# Minibinder design against a Kp4 domain-containing protein

## The starting design and how it sits

The target is a killer toxin Kp4 domain-containing protein from Basidiomycota, and the sequence used may represent one domain of it.

Target sequence: MKFFSAVSIAAAASTLASAATLPGLMKRQGNIDDRPTCGTTGDATLSDCQWLHDNWPDFPDWSPTCHYWGGSIQTAWRPACHGNCCVYVDWNGGLWADIQTAVGHLLGCGDKGKNTVNGVLQVVDSGRVCISNGDGCGDCFED

Starting design, an 81-residue helical minibinder: MEELKAELKEFFIALYRYVFQTGVPVDPEEIKRVYESFKGEPSLDEKIEGLEKFKKKIGKYPELKEFVEELNRLIEKLRKQ

Predicted structure:
Amino acid sequence: MKFFSAVSIAAAASTLASAATLPGLMKRQGNIDDRPTCGTTGDATLSDCQWLHDNWPDFPDWSPTCHYWGGSIQTAWRPACHGNCCVYVDWNGGLWADIQTAVGHLLGCGDKGKNTVNGVLQVVDSGRVCISNGDGCGDCFED
Amino acid sequence: MEELKAELKEFFIALYRYVFQTGVPVDPEEIKRVYESFKGEPSLDEKIEGLEKFKKKIGKYPELKEFVEELNRLIEKLRKQ
């Protein structure tokens, strides 16, 4: 019989060191790409996303996570929701106020006639901000 | 002053995220409660005293050295108000 060595995968623990310094965690993000990709994520309710943006929580909730495939298993965070609107991020950095600004740009993906919105926005050289419906990773980050 | 309030808010959010994700034995809910205590109308001296006390509390953990240094920087900016 073969030995089967259990290799411990410490993927989640290693991410704390990648944001290693407080200045990186508190620096304003680089240019937010103001041309989001619309129509590629799960449909959120536009009026719920508008409300979430306009009544932005003082603190994110970093405890909700989800997993998606991106060449390997990846982790994303879902730090705020209102109704059928949730914001997702695929990295554990960035200022909370900058994430709010990115959500504001994503509202431009909305369809007022249907009261729907979905989309993802790349923060240059950092990660992505997505709005979606709160199911799993909201179809935000696949590929 | 509004910029400094924003910097303090982001400091507490970043510390909350770091402690929650790394398991340093500081209660994440206490971090939120300390931030919330400054949303009232404490005097500048009361804010500084409270932040100095919190700095001492988190200063027991070597993992938080950079957070302690940043908090000290923010306290010094408050003293210059």

Every structure and outcome here is a prediction, and none rests on a binding measurement.

Binder helix 1 runs across the site. Its K9 forms a salt bridge with target D58, while E10 lies against target L95 and W96 and hydrogen bonds to the backbone of W96 and A97. I13 meets the hydrophobic surface of target F59, P60 and W96. R17 rests against target W62 and hydrogen bonds to the backbone of the target's N92–G94 loop.

Binder helix 2 brings K32 and Y35 to target F59 and adds a second salt bridge to D58 through K39. On helix 4, binder E66, F67 and E70 gather around target L22, with E70 also reaching M26. Each candidate is built from the best design so far, the incumbent, and compared with it.

## Helix 4 and the target's L22–M26 stretch

The first candidate carries N72Q, and predicted affinity is higher. Neither amide side chain at this helix 4 position keeps a steady contact with the target, and binder E70 loses its packing against target L22. The contacts do not explain the gain. Q72 is carried forward.

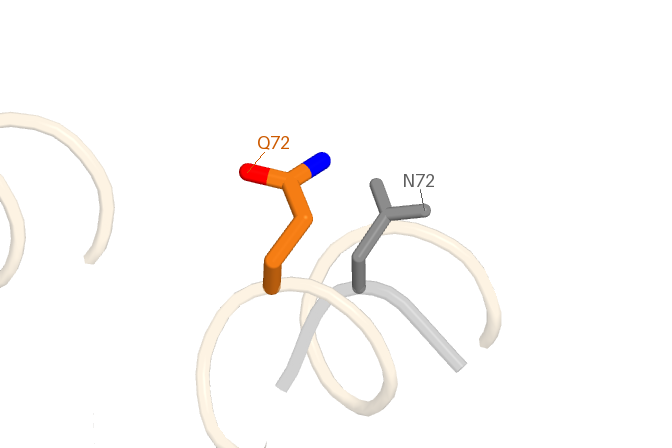
N72Q, with no target residue near enough to draw; close-ups show old side chains in gray, new ones in orange and target residues in blue. These views use one predicted model apiece and draw its polar contacts as dashes; the discussion ignores those that don't recur across predictions.

Combining F11H, E63M and E70D is predicted to be severely damaging. Binder F11 and E70 both lie against target M26 in the incumbent, but the more polar H11 has no stable contact and the shorter D70 only grazes target L22. Loop position 63 stays off the target. Uncovering M26 is a plausible cost, though binder F12 and F20 also lose contact with target F59 and W62, respectively.

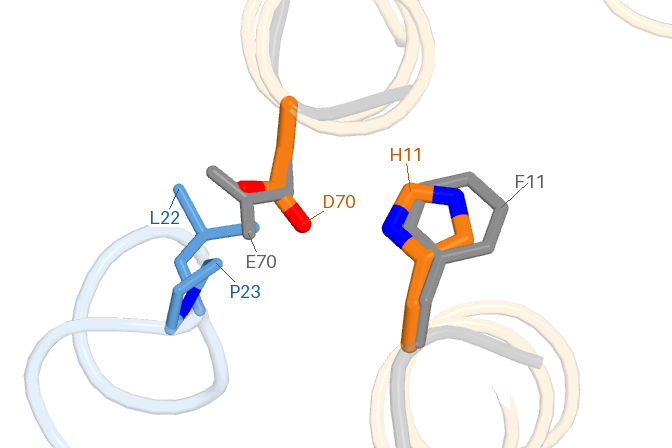
E70D and F11H near target L22 and P23, with the old binder overlaid on the new pose.

## The target's N92–A97 segment

With E10D, R17Q and E63R, predicted affinity is much lower. D10, one methylene shorter than glutamate, gives up all the contacts with target L95, W96 and A97. Q17 still touches target W62 and bonds to the loop backbone, while R63 makes no lasting contact. The binder shifts, its Y16 gaining contact with target P60 as I13 loses it. The lost anchor at position 10 is a likely contributor, but it is not isolated here.

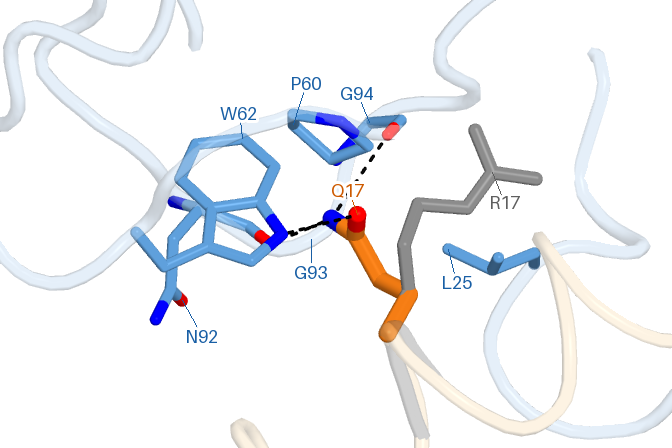
R17Q among target W62, N92, G93 and G94, with the old binder overlaid on the new pose.

F11L, R17M and E63I together also give much lower predicted affinity. The model cannot place this binder reliably, so its new contacts are unknown. Leucine offers target M26 less surface than phenylalanine does, and methionine cannot reproduce arginine's hydrogen bonds to target G93 and G94. Either could matter.

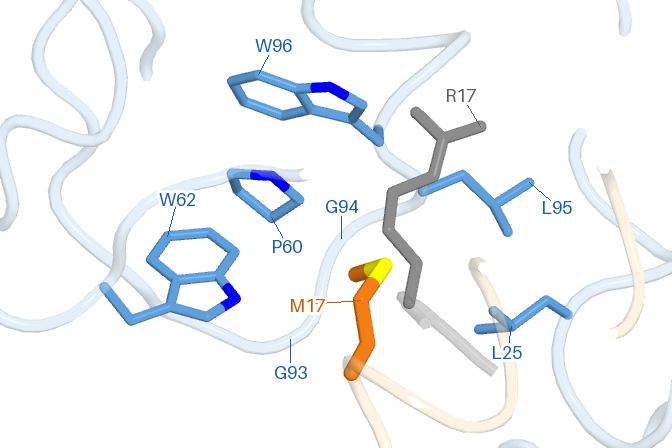
R17M near target W62, G93 and G94.

R17I on its own is predicted to be highly damaging. Again no dependable binding arrangement emerges, and this time one substitution is responsible. Arginine lays its long chain against target W62 and presents hydrogen-bond donors to the loop backbone. Short, branched isoleucine probably fails because it has neither the reach nor the donors.

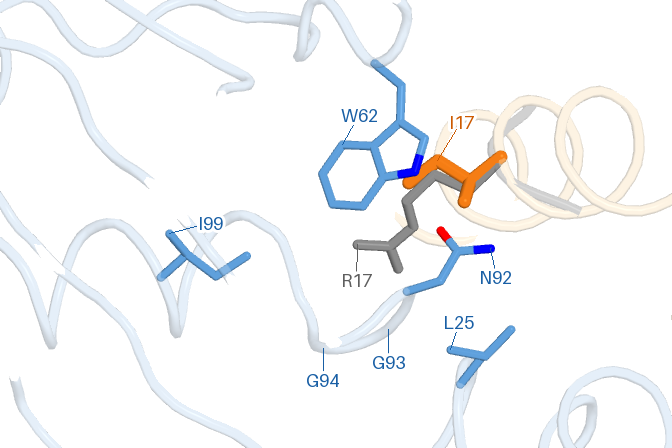
R17I near target W62, N92, G93 and G94, with the variant overlaid on the earlier pose.

## Around target L25 and M26

Three glutamates are shortened in E7D, E63D and E70D, and predicted affinity is lower. Binder position 7 loses its faint contact with target M26, position 63 remains uninvolved, and D70 lies against target L22 and L25 instead of M26. Binder R17 also loses its hydrogen bond to target G93. Charge is preserved throughout, which suggests that side-chain length or helix stability matters.

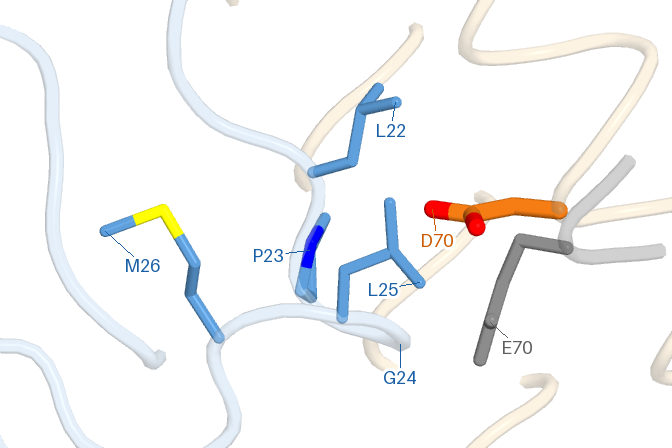
E70D beside target L22, L25 and M26.

The single substitution A14T brings a large drop in predicted affinity. Alanine on helix 1 only brushes target M26, whereas threonine presses against both L25 and M26. However, the binder moves, and its F12 and E66 come away from target F59 and L22. The branched side chain seems to act as a wedge, gaining local contact at the expense of the overall fit.

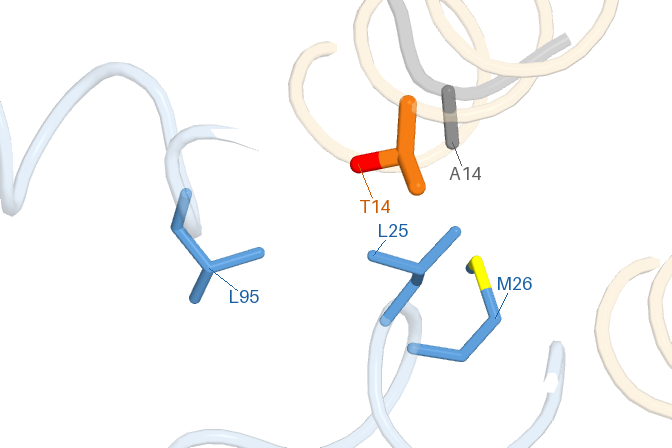
A14T beside target L25, M26 and L95.

A candidate with Y18H, E63T and E70D has lower predicted affinity. Binder Y18 touches target S18, but the smaller histidine finds no steady partner, and neither does T63. D70 trades target M26 for L25, and binder E66 leaves target L22 as the pose changes. Every candidate with E70D so far has lost ground, though always with other substitutions present.

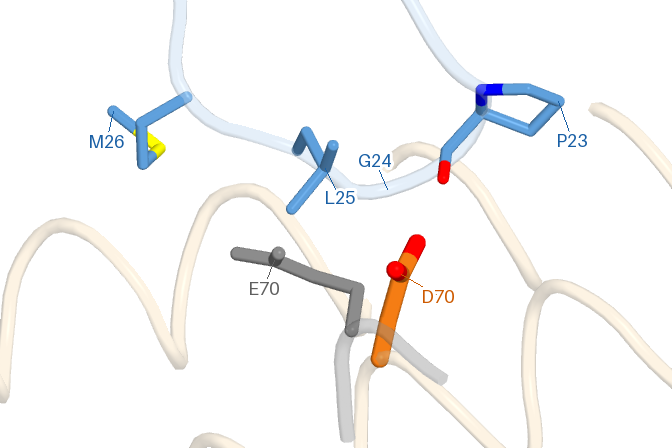
E70D near target G24, L25 and M26.

## The middle of helix 1 and its flanks

I13V, K39R and E70H are predicted to be very damaging as a set. No trustworthy pose is found. Valine removes a carbon from the side chain that meets target F59, P60 and W96, arginine alters the geometry available for the D58 salt bridge, and histidine replaces a contact with M26. Their shares of the loss cannot be separated.

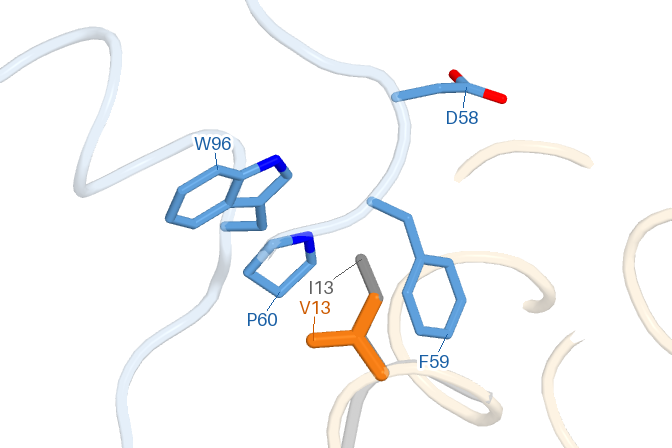
I13V near target F59, P60 and W96, with the variant overlaid on the earlier pose.

Predicted affinity is lower for F11V alone. Valine still touches target M26, so the list of contacts does not account for the loss. A broad aromatic ring probably covers the methionine better, and valine is also less comfortable in a helix.

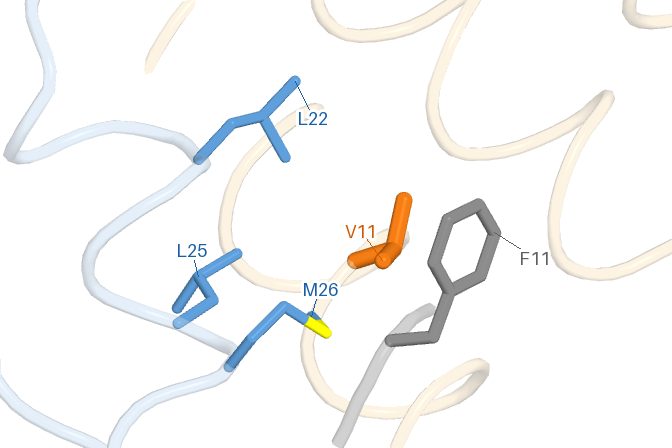
F11V beside target L22, L25 and M26.

Q21M is predicted to be advantageous. Glutamine hydrogen bonds to target N92; methionine gives up that bond but stays against N92 and extends to target A20 and L25. Binder R17 and Y18 also engage L25, while E70 moves from target M26 to L22. A flexible nonpolar chain appears to suit this patch better than an amide. M21 joins Q72 in the incumbent.

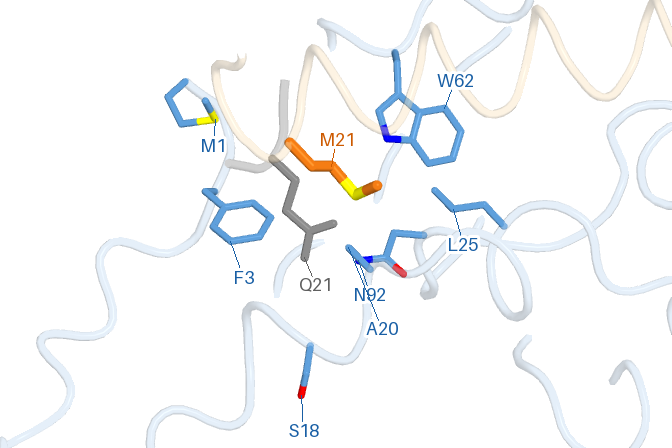
Q21M among target A20, L25, W62 and N92.

For F11S, E36S and F67A, predicted affinity is far lower. Removing the two rings ends the contacts of binder position 11 with target M26 and position 67 with target L22. The binder shifts, and its R17, Y18 and M21 all lose target L25. S36 removes a negative charge near target D58, but any benefit appears to be swamped by the lost hydrophobic packing.

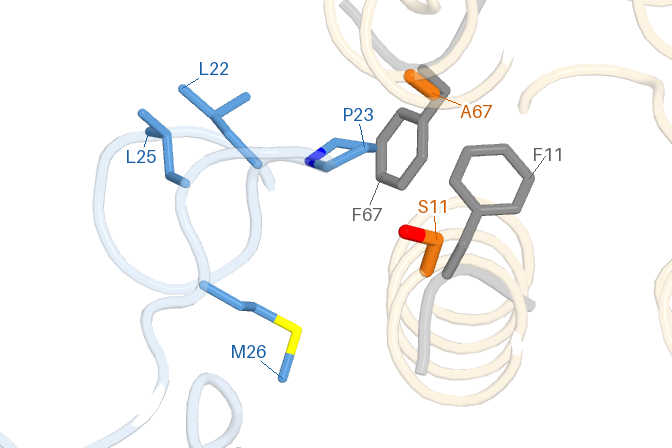
F67A and F11S near target L22, L25 and M26.

## Target D58–S63 and the neighboring W96

The charge reversal E10K is predicted to be severely damaging by itself. The modelled complex no longer has a well-defined arrangement. Glutamate can accept hydrogen bonds from the backbone NH groups of target W96 and A97, at the start of a helix, and lysine cannot. Together with the contacts lost by D10, this suggests that the site needs both an acceptor and glutamate's length.

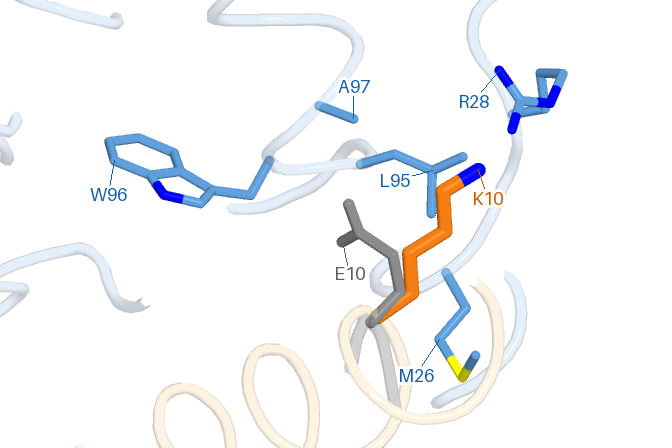
E10K near target R28, L95, W96 and A97, with the variant overlaid on the earlier pose.

K9F, M21L and K32L together leave predicted affinity much lower. The binder's placement is too uncertain to read contacts from. Phenylalanine cannot keep K9's salt bridge to target D58, and the two leucines put branched chains where unbranched ones lay against target L25 and F59. Any of these may contribute.

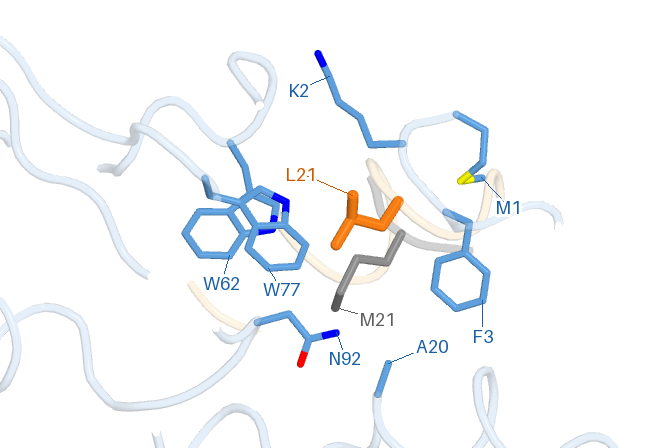
M21L near target A20, W62 and N92, with the variant overlaid on the earlier pose.

With R17K, F20M and E66D, predicted affinity is higher. K17 lies along target L25 and W62 and bonds to the backbone of N92, replacing arginine's bonds to L25, G93 and G94. M20 retains contact with target W62 and S63, D66 stays on target L22, and binder M21 reaches target W77. No single substitution can be credited, but lysine keeps the length, charge and donor group that isoleucine lacks. All three are carried forward.

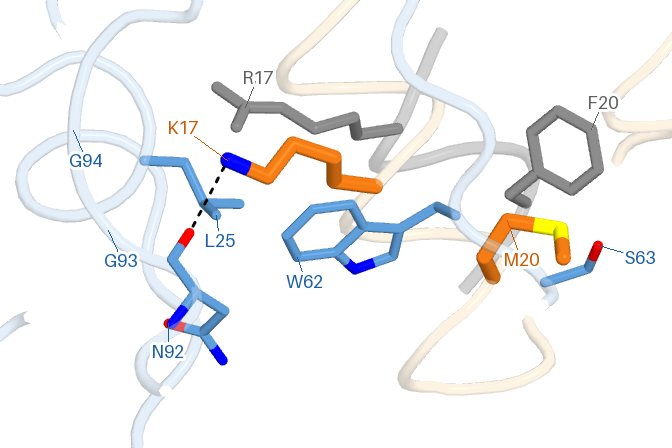
R17K and F20M near target L25, W62, S63 and N92.

K32A alone is predicted to do heavy damage. Lysine on helix 2 lies against target F59, and with alanine the model settles on no reliable pose. The long side chain probably shields the aromatic ring, perhaps helped by a cation–π interaction, and a methyl group can do neither.

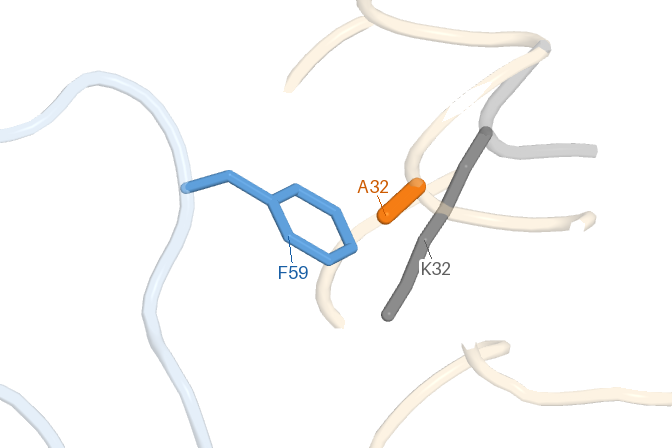
K32A beside target F59.

The combination of F12L, Y35W and E63H is predicted to be advantageous. L12 keeps contact with target F59, while W35 covers target D58 and F59 and adds a hydrogen bond to D58. Binder I31 now reaches F59 too, although M21 loses target L25 and W77, and H63 stays clear of the target. A better fit around D58 and F59 is the likely reason, without proof for any one substitution. The incumbent takes all three.

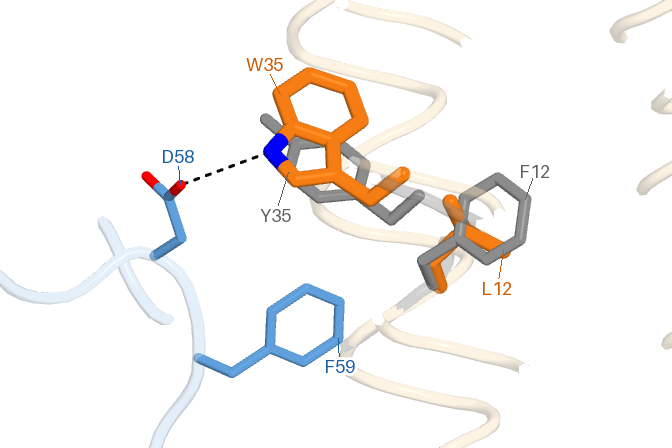
Y35W and F12L beside target D58 and F59.

E7W is predicted to be tolerated, with affinity essentially unchanged. Glutamate only skims target M26, whereas tryptophan rests on both M26 and L95. The added contact at this end of helix 1 brings no evident benefit, so the incumbent keeps E7.

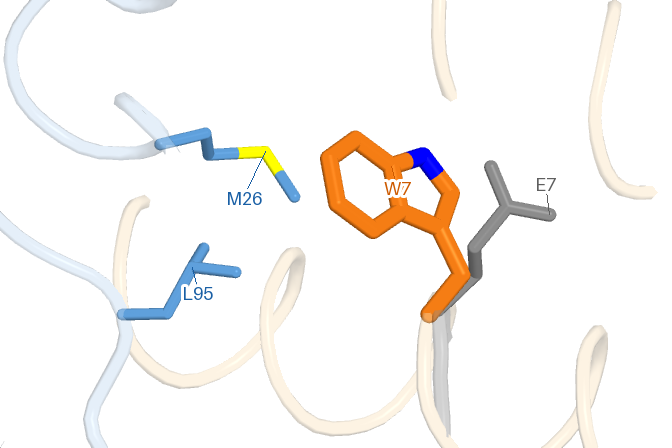
E7W beside target M26 and L95, with the old binder overlaid on the new pose.

## The resulting design and what the target favors

The best design overall carries F12L, R17K, F20M, Q21M, Y35W, E63H, E66D and N72Q. Its interface is modelled with confidence, and its predicted affinity is much higher than that of the starting design.

Final sequence: MEELKAELKEFLIALYKYVMMTGVPVDPEEIKRVWESFKGEPSLDEKIEGLEKFKKKIGKYPHLKDFVEELQRLIEKLRKQ

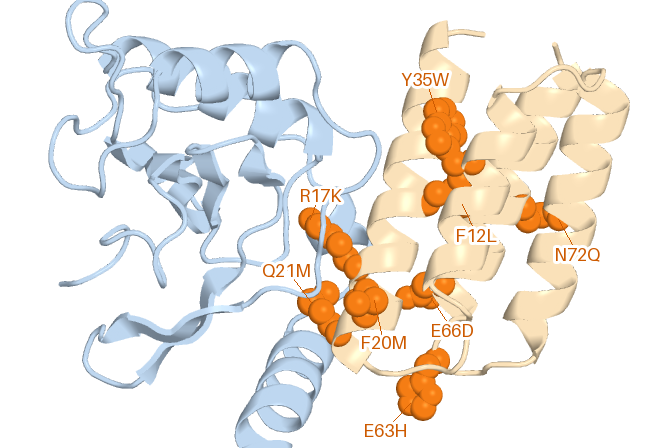
The whole final complex, with the target in pale blue, the binder in pale orange and side chains that differ from the start as orange spheres.

The predictions favor a binder whose helix 1 combines polar anchors with close hydrophobic packing. Single substitutions support glutamate at position 10 for the target's W96–A97 backbone, and a long, positively charged donor at 17 for W62 and the N92 loop. They also favor phenylalanine at 11 against target M26, a small alanine at 14, methionine at 21 near target N92, and lysine's long chain at 32 over target F59.

Other preferences rest on grouped substitutions and are less certain. Binder L12, I13 and W35 surround target F59, with W35, K9 and K39 supplying polar partners for target D58. Binder M20 covers target W62 and S63, and F67 covers target L22.

The predictions argue against reversing the charge at binder position 10, placing a short hydrophobic residue at 17, shrinking 11 or 32, and crowding 14. Shortening E10 or E70 and removing F67's ring are suspect as well. Added contact is not enough in itself, as T14 and W7 show: this target appears to favor side chains that fill its surface while leaving the anchors in place.